# Nanobody variants against a bacterial KTSC domain-containing protein

Target, a bacterial KTSC domain-containing protein: MDRYRNKSGNSGVSAYEIGSDNIIVLFRGNAKLYRYSFGGGAGSYHVENMKRFAINGNGLNAYINTHIKKLV

Starting nanobody, numbered sequentially rather than by an antibody scheme: QVQLQESGGGLVQPGGSLRLSCAASGFNIGTYSIYWVRQAPEKGLEWVSTIKSNGKPAYYKDSVKGRFTVSRDNAKNTLYLQMNSLKPEDAAQYYCAALDEYFGTGASYRGQGTQVTVSS

The predicted pose of the binder on its target:
């Protein structure tokens, strides 16, 4: 997995793993991984956005809470 | 019922070795990716190692490459983390987490963890 840079300094995301049709996120709070895929409730639009936030190192956890949790 | 149970933690001197176990029940580990992660007060939560489903490679955090080896025993439905040349920086609560490779979106299963302490 790749380390999440955590530019804000207070993110609940520790690491991520990008696949062709998915992203896996490691959360600090529960030491659990979540996979979000094109075929899942999030869909390709949101999965691609999560990849961009993960690579940038800012806003991924907020994006998931705002847009993704209600879909999955 | 799906469960994971870590074991094999303990106190070891620097340079020593430990083997952690991750025993699974209620599912077959051969079709899952297994992630080792560790929680330490000063470093927070860190990814350590991944073994993908059967026949796929294992991956390691750079600082543990050459010292740690992950392996699978399908007959016992158990995963192992062999930790050699242990350093004080490796001291942490170690968790195994299992993620199904065949289902789309989903959360991992995770055990309660096992404590590794490195001191002279």
């Amino acid at each position: 997995m790749d380390r999440y840079r955590n530019k804000s300094g207070n993110s609940g995301v520790s690491a991520y793993e990008i696949g062709s049709d998915n992203i896996i996120v490691l959360f600090r709070g529960n030491a659990k991984l979540y996979r979000y895929s094109f075929g899942g409730g999030a869909g390709s639009y949101h999965v691609e956005n999560m990849k961009r936030f993960a690579i940038n190192g800012n806003g991924l956890n907020a994006y998931i809470n705002t847009h993704i949790k209600k879909l999955v | 019922q799906v469960q994971l149970q870590e074991s094999g933690g303990g106190l070891v001197q620097p340079g020593g070795s430990l083997r952690l176990s991750c025993a699974a029940s209620g599912f077959n580990i051969g079709t899952y990716s297994i992630y080792w992660v560790r929680q330490a007060p000063e470093k927070g939560l860190e990814w350590v190692s991944t073994i993908k489903s059967n026949g796929k490679p294992a991956y390691y955090k750079d600082s543990v490459k050459g010292r740690f080896t992950v392996s699978r025993d399908n007959a016992k439905n158990t995963l192992y983390l062999q930790m050699n040349s242990l350093k004080p920086e490796d001291a942490a609560q170690y968790y195994c987490a299992a993620l199904d490779e065949y289902f789309g979106t989903g959360a991992s299963y995770r055990g309660q963890g096992t404590q590794v302490t490195v001191s002279s």

All structures and binding outcomes here are computed predictions, with no measurements behind them.

## CDR1, CDR2 and target Glu17

The first variant carries K52E in CDR2, where the binder's Lys52 forms a salt bridge with target Glu17. Its predicted affinity trails far behind that of the parent, the best design so far and at this point the starting nanobody. No reliable complex emerges, probably because the edit replaces an attractive pair with two negative charges.

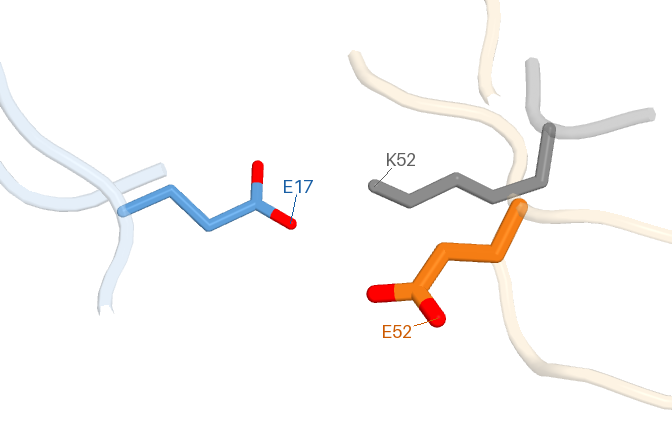
K52E is shown beside target Glu17, with the old side chain gray, the new one orange and the target blue. The close-ups each come from a single predicted structure, whose polar contacts are dashed; the description keeps to bonds found in a majority of the models.

The next variant combines Y35R, E101Y and G104I. In CDR1, Tyr35 rests against target Met1 and Leu33 and hydrogen-bonds to Glu17. In CDR3, Glu101 grazes target Arg35, and Gly104 grazes target Arg35 and Ser37. Predicted binding is sharply down. The binding geometry is uncertain; losing the tyrosine's ring and hydroxyl is a plausible cause, although no edit is isolated.

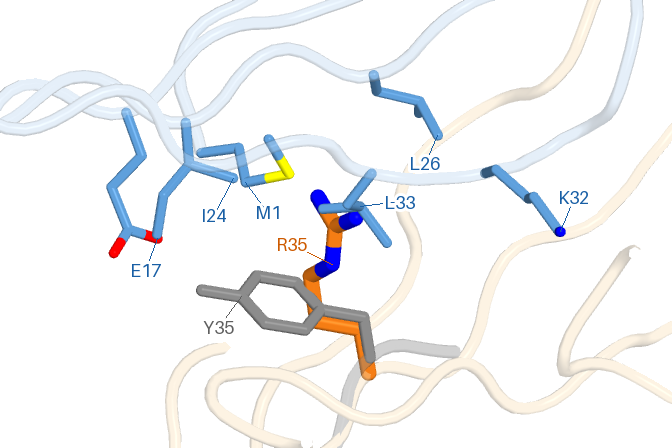
Y35R is overlaid on the parent's pose near target Met1, Glu17 and Leu33.

## CDR3 along the target strand at Leu33 to Arg35

S108R replaces a serine that packs against target Leu33 and hydrogen-bonds to its backbone through both main chain and hydroxyl. According to the prediction, this variant binds far worse than the parent. It cannot be placed with confidence. Arginine is probably too long to reproduce the hydroxyl's close bond, and it may be repelled by target Lys32.

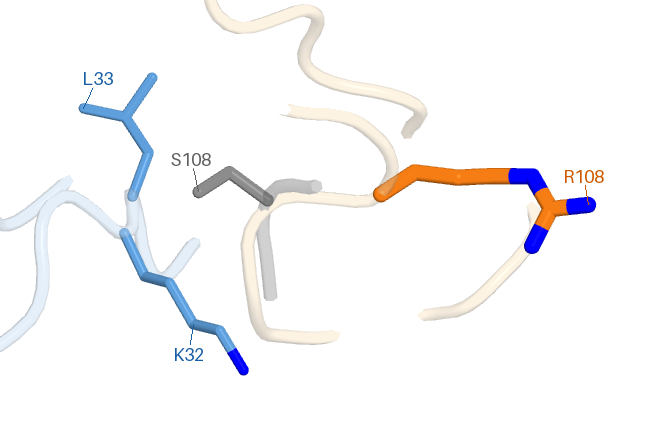
S108R is shown with target Lys32 and Leu33.

Y35L, G106Q and S108Q alter the binder's Tyr35 and Ser108, both against target Leu33, and Gly106, which pairs backbone to backbone with target Arg35. Carrying these edits, the nanobody is expected to be a much weaker binder than the parent. No dependable pose results. Leucine cannot keep the tyrosine's bond to target Glu17, and the glutamines may crowd the paired backbones.

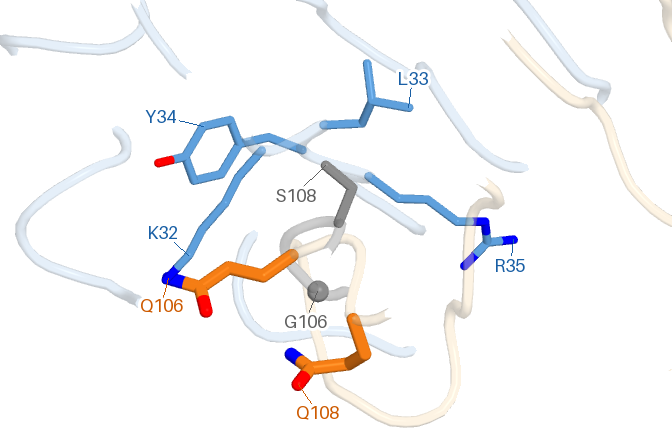
G106Q and S108Q are shown along target Lys32 to Arg35.

L99R changes a CDR3 leucine that lies against target Ile24 and Arg35. The computed affinity falls far below the parent's. The new contacts are unresolved, but a positive charge probably suits neither the nonpolar isoleucine nor the target's own arginine.

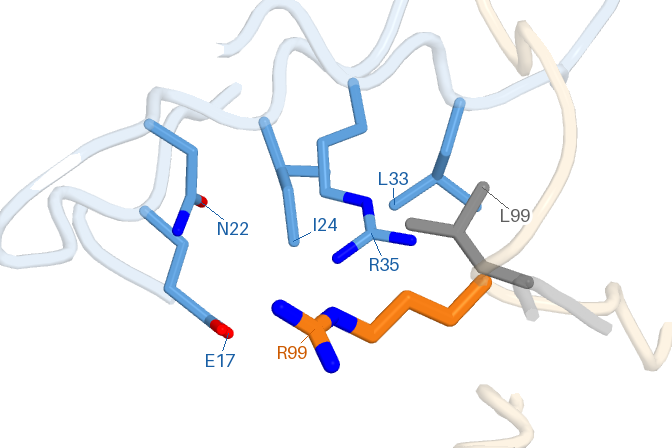
L99R is overlaid on the parent's pose near target Ile24, Leu33 and Arg35.

Y35K, L99I and G104D change the tyrosine bonded to target Glu17, the leucine on target Ile24 and the glycine skimming target Arg35 and Ser37. Modelled binding drops steeply. Without a trustworthy complex the cause remains open, though lysine lacks the ring that covers target Met1 and Leu33, and isoleucine's branching may fit poorly.

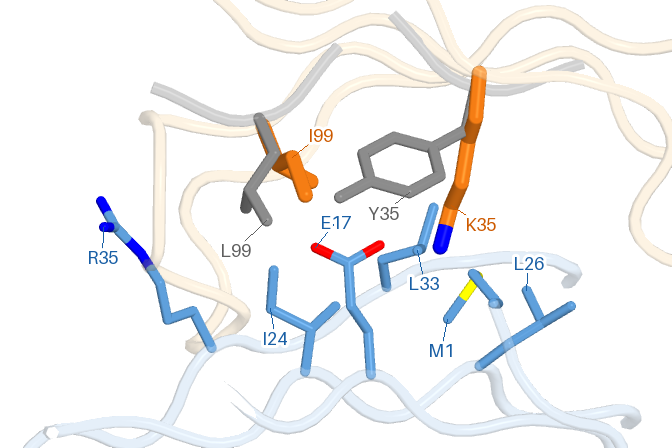
Y35K and L99I are overlaid on the parent's pose near target Met1, Glu17, Ile24 and Leu33.

L99W, G106E and S108W enlarge three CDR3 residues that contact target Ile24, Arg35 and Leu33, respectively. The variant is predicted to bind much less well than the parent. It finds no well-defined position, perhaps because the added bulk keeps CDR3 away from the target strand.

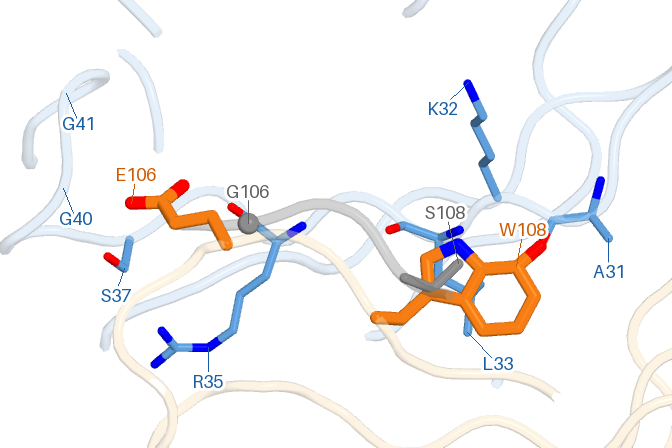
G106E and S108W are shown with target Lys32, Leu33, Arg35 and Ser37.

D100W, G106W and S108M affect three residues that bond through their backbones: Asp100 and Gly106 to target Arg35, and Ser108 to target Leu33. With these edits, the nanobody is expected to be a far weaker binder than the parent. Its placement is again uncertain. Large side chains may obstruct the close approach that backbone bonds require.

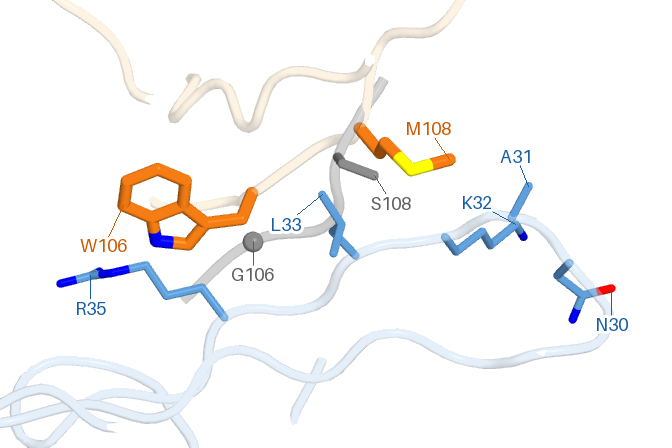
G106W and S108M are shown with target Lys32, Leu33 and Arg35.

## CDR3 from target Lys32 to the loop at Gly39 to Gly41

T105D replaces a threonine that hydrogen-bonds to both the backbone and the side chain of target Ser37. The predicted affinity conferred by T105D exceeds that of the parent, and this variant becomes the new parent.

Asp105 bonds to the backbones of target Ser37 and Gly41 and sits against Gly40. Elsewhere, the binder's Asp100 gains a salt bridge with target Arg35, while its Leu99 loses contact with that arginine. Glycine-rich loops often expose backbone NH groups that can cradle a carboxylate, which probably explains the gain.

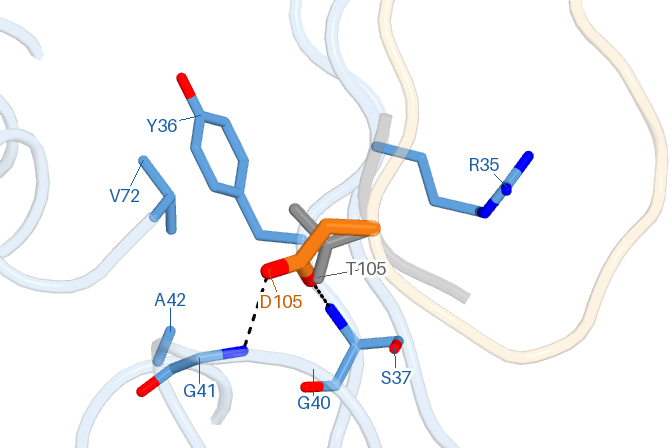
T105D is shown with target Ser37, Gly40 and Gly41.

F103Y, A107S and S108K are made on this parent, in which Phe103 only brushes target Arg35, Ala107 lies against target Tyr34 and Ser108 bonds to target Leu33. Computed binding is down by a wide margin. No credible pose remains. Lysine may forfeit the serine's hydroxyl bond and repel target Lys32, as proposed for S108R, but the other edits could contribute.

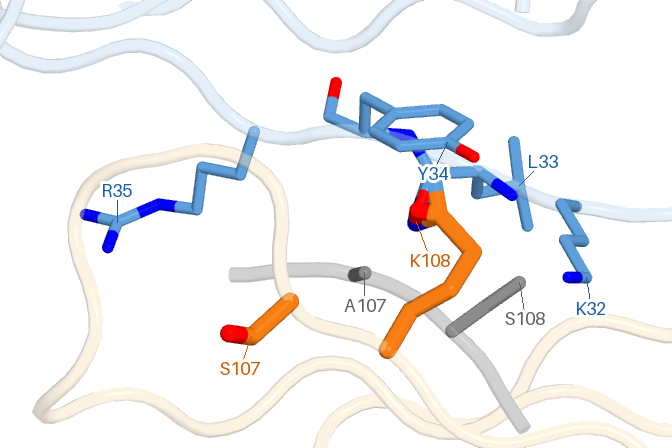
S108K and A107S are shown along target Lys32 to Arg35.

F103W, G104Y and S108T change the phenylalanine near target Arg35, the glycine whose backbone now bonds to target Arg35 and Ser37, and the serine on target Leu33. According to the prediction, the variant binds worse than the parent.

Thr108 keeps the serine's contacts, the Trp103 backbone bonds to target Arg35, and Tyr104 adds packing against target Gly39 and Gly40. The binder's Leu99 returns to target Arg35 and its Asp105 adds a bond to target Ser37, but its Asp100 loses the salt bridge. These mostly favorable changes do not readily explain the decline.

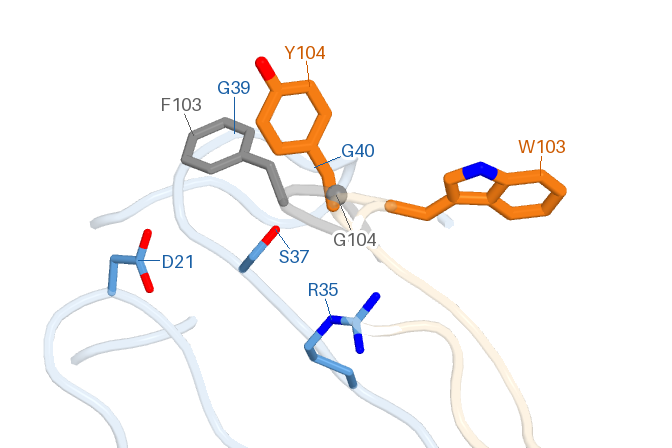
G104Y and F103W are shown with target Arg35, Ser37, Gly39 and Gly40.

Y102S, G106A and A107P replace Tyr102 and Gly106, whose backbones bond to target Arg35, and Ala107, which touches target Tyr34. Carrying them, the nanobody is predicted to bind about as well as the parent, which is retained.

Ala106 and Pro107 preserve the earlier contacts, suggesting that compact residues fit here, while Ser102 makes no lasting contact. The binder's Asp100 loses both links to target Arg35, and its Leu99 and Glu101 settle against that arginine, with Glu101 close to the like-charged target Glu17. Gains and losses may cancel.

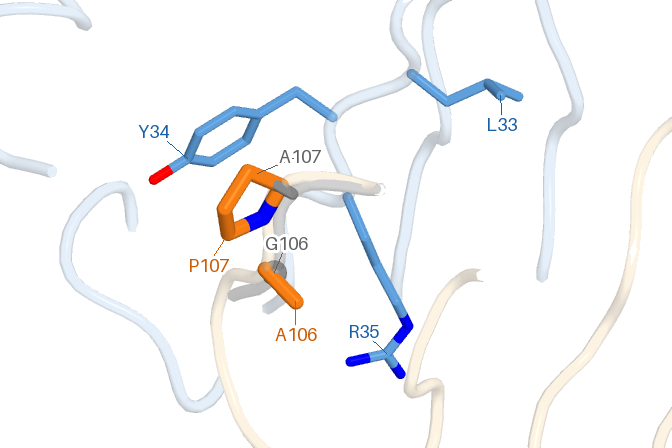
G106A and A107P are shown with target Leu33, Tyr34 and Arg35.

A97P, D100R and S108D alter an alanine in marginal contact with target Leu33, the aspartate salt-bridged to target Arg35 and the serine bonded to target Leu33. The modelled affinity trails that of the parent.

The binder's Pro97 and Leu99 now pack against target Leu33, and its Asp108 keeps the serine's bonds while also touching target Lys32. Arg100 retains the backbone bond but cannot form the salt bridge. A positive charge near target Arg35 may be the cost, though the three edits cannot be separated.

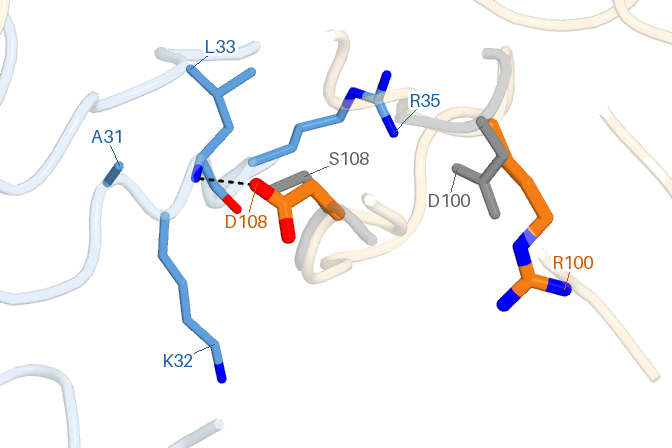
S108D and D100R are shown with target Lys32, Leu33 and Arg35.

D105I replaces the aspartate that bonds to the backbones of target Ser37 and Gly41 and rests on Gly40. Predicted binding is steeply down. Ile105 merely grazes target Arg35. That arginine regains packing from the binder's Leu99 but loses the Asp100 salt bridge and the Gly104 backbone bond. An isoleucine side chain accepts no hydrogen bonds, so CDR3 probably loses its anchor on the target loop.

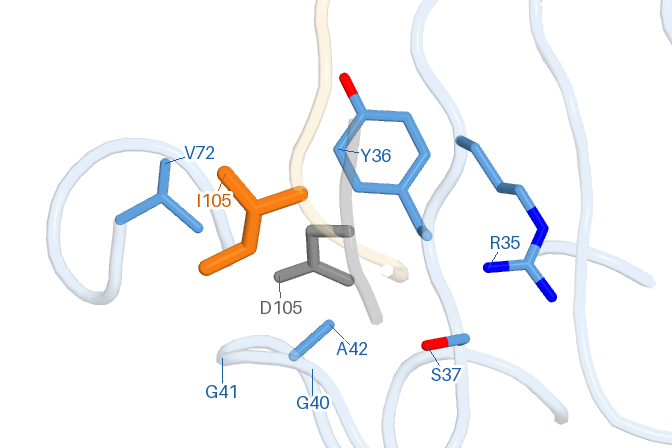
D105I is shown with target Arg35, Ser37, Gly40 and Gly41.

F103K, D105Q and S108I change the same aspartate, together with the phenylalanine beside target Arg35 and the serine paired with target Leu33. The variant is computed to bind far worse than the parent.

The Lys103 backbone bonds to target Arg35, and Gln105 reaches target Gly40 and Gly41 but loses Ser37. Ile108 still touches target Leu33, without either hydrogen bond, and the binder's Asp100 salt bridge disappears. Weakening two attachment points together probably outweighs the added bond.

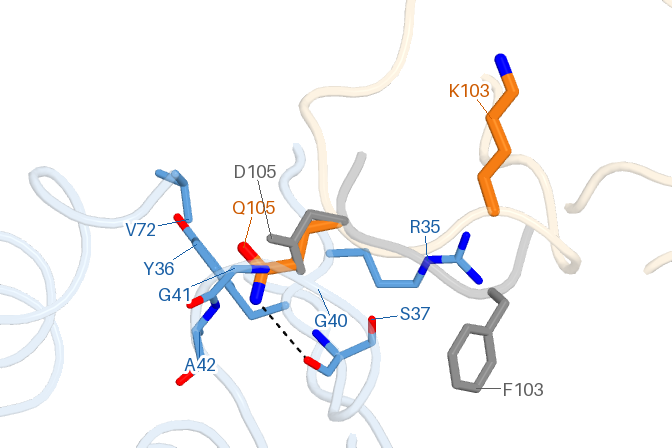
D105Q and F103K are shown with target Arg35, Ser37, Gly40 and Gly41.

F103L, G104P and A107E replace the phenylalanine brushing target Arg35, the glycine bonded to target Arg35 and Ser37, and the alanine against target Tyr34. Carrying these edits, the nanobody is expected to be a stronger binder than the parent, and all three are kept.

The Leu103 backbone bonds to target Arg35. Pro104 makes backbone bonds to target Ser37 and lies against Gly39 and Gly40. Glu107 stays on target Tyr34 and adds packing and a salt bridge with Lys32, although the binder's Asp100 loses its own bridge. Proline may stiffen CDR3 in a suitable shape while glutamate complements the lysine's charge, but no edit can be credited alone.

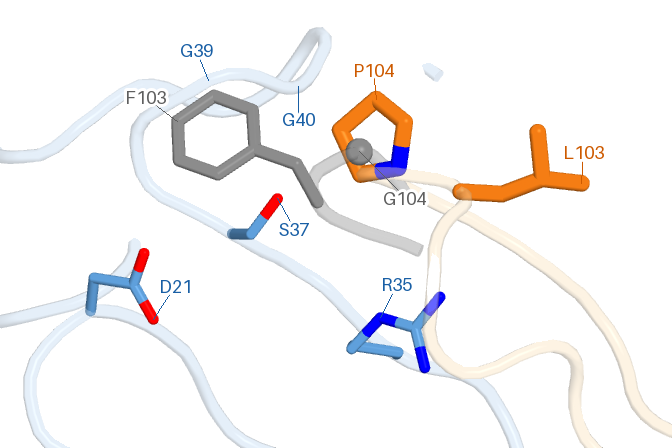
G104P and F103L are shown with target Arg35, Ser37, Gly39 and Gly40.

## The whole interface

The best design overall carries F103L, G104P, T105D and A107E. Its interface is modelled with confidence, and it is predicted to bind far better than the starting nanobody.

Final sequence: QVQLQESGGGLVQPGGSLRLSCAASGFNIGTYSIYWVRQAPEKGLEWVSTIKSNGKPAYYKDSVKGRFTVSRDNAKNTLYLQMNSLKPEDAAQYYCAALDEYLPDGESYRGQGTQVTVSS

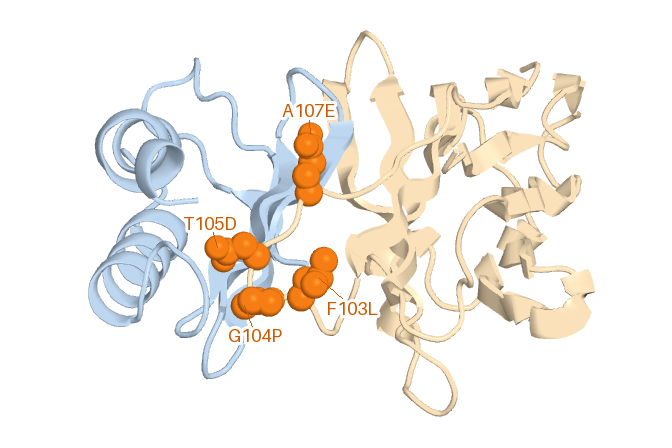
The final complex shows the target in pale blue and the binder in pale orange, with side chains that differ from the start as orange spheres.

The predictions favor a CDR3 that pairs its backbone with target Leu33 and Arg35 through small residues: serine at binder position 108, and glycine or possibly alanine at 106. They favor aspartate at 105, facing the backbones of target Ser37 and Gly41, and this is the only gain traced to one edit. Leu103, Pro104 and Glu107 are favored as a set, reaching from the target's glycine loop to its Lys32. The binder's Asp100 salt bridge appears dispensable.

The models also favor keeping the binder's Lys52 opposite target Glu17, its Leu99 on target Ile24 and, on evidence from combined edits only, its Tyr35 on target Met1 and Leu33. Framework residues Val37, Leu45, Trp47 and Arg110 make further contacts but are untested. The changes to avoid are an acid at binder position 52, arginine at 99, a nonpolar residue such as isoleucine at 105, and long or bulky side chains at 108 and probably 106.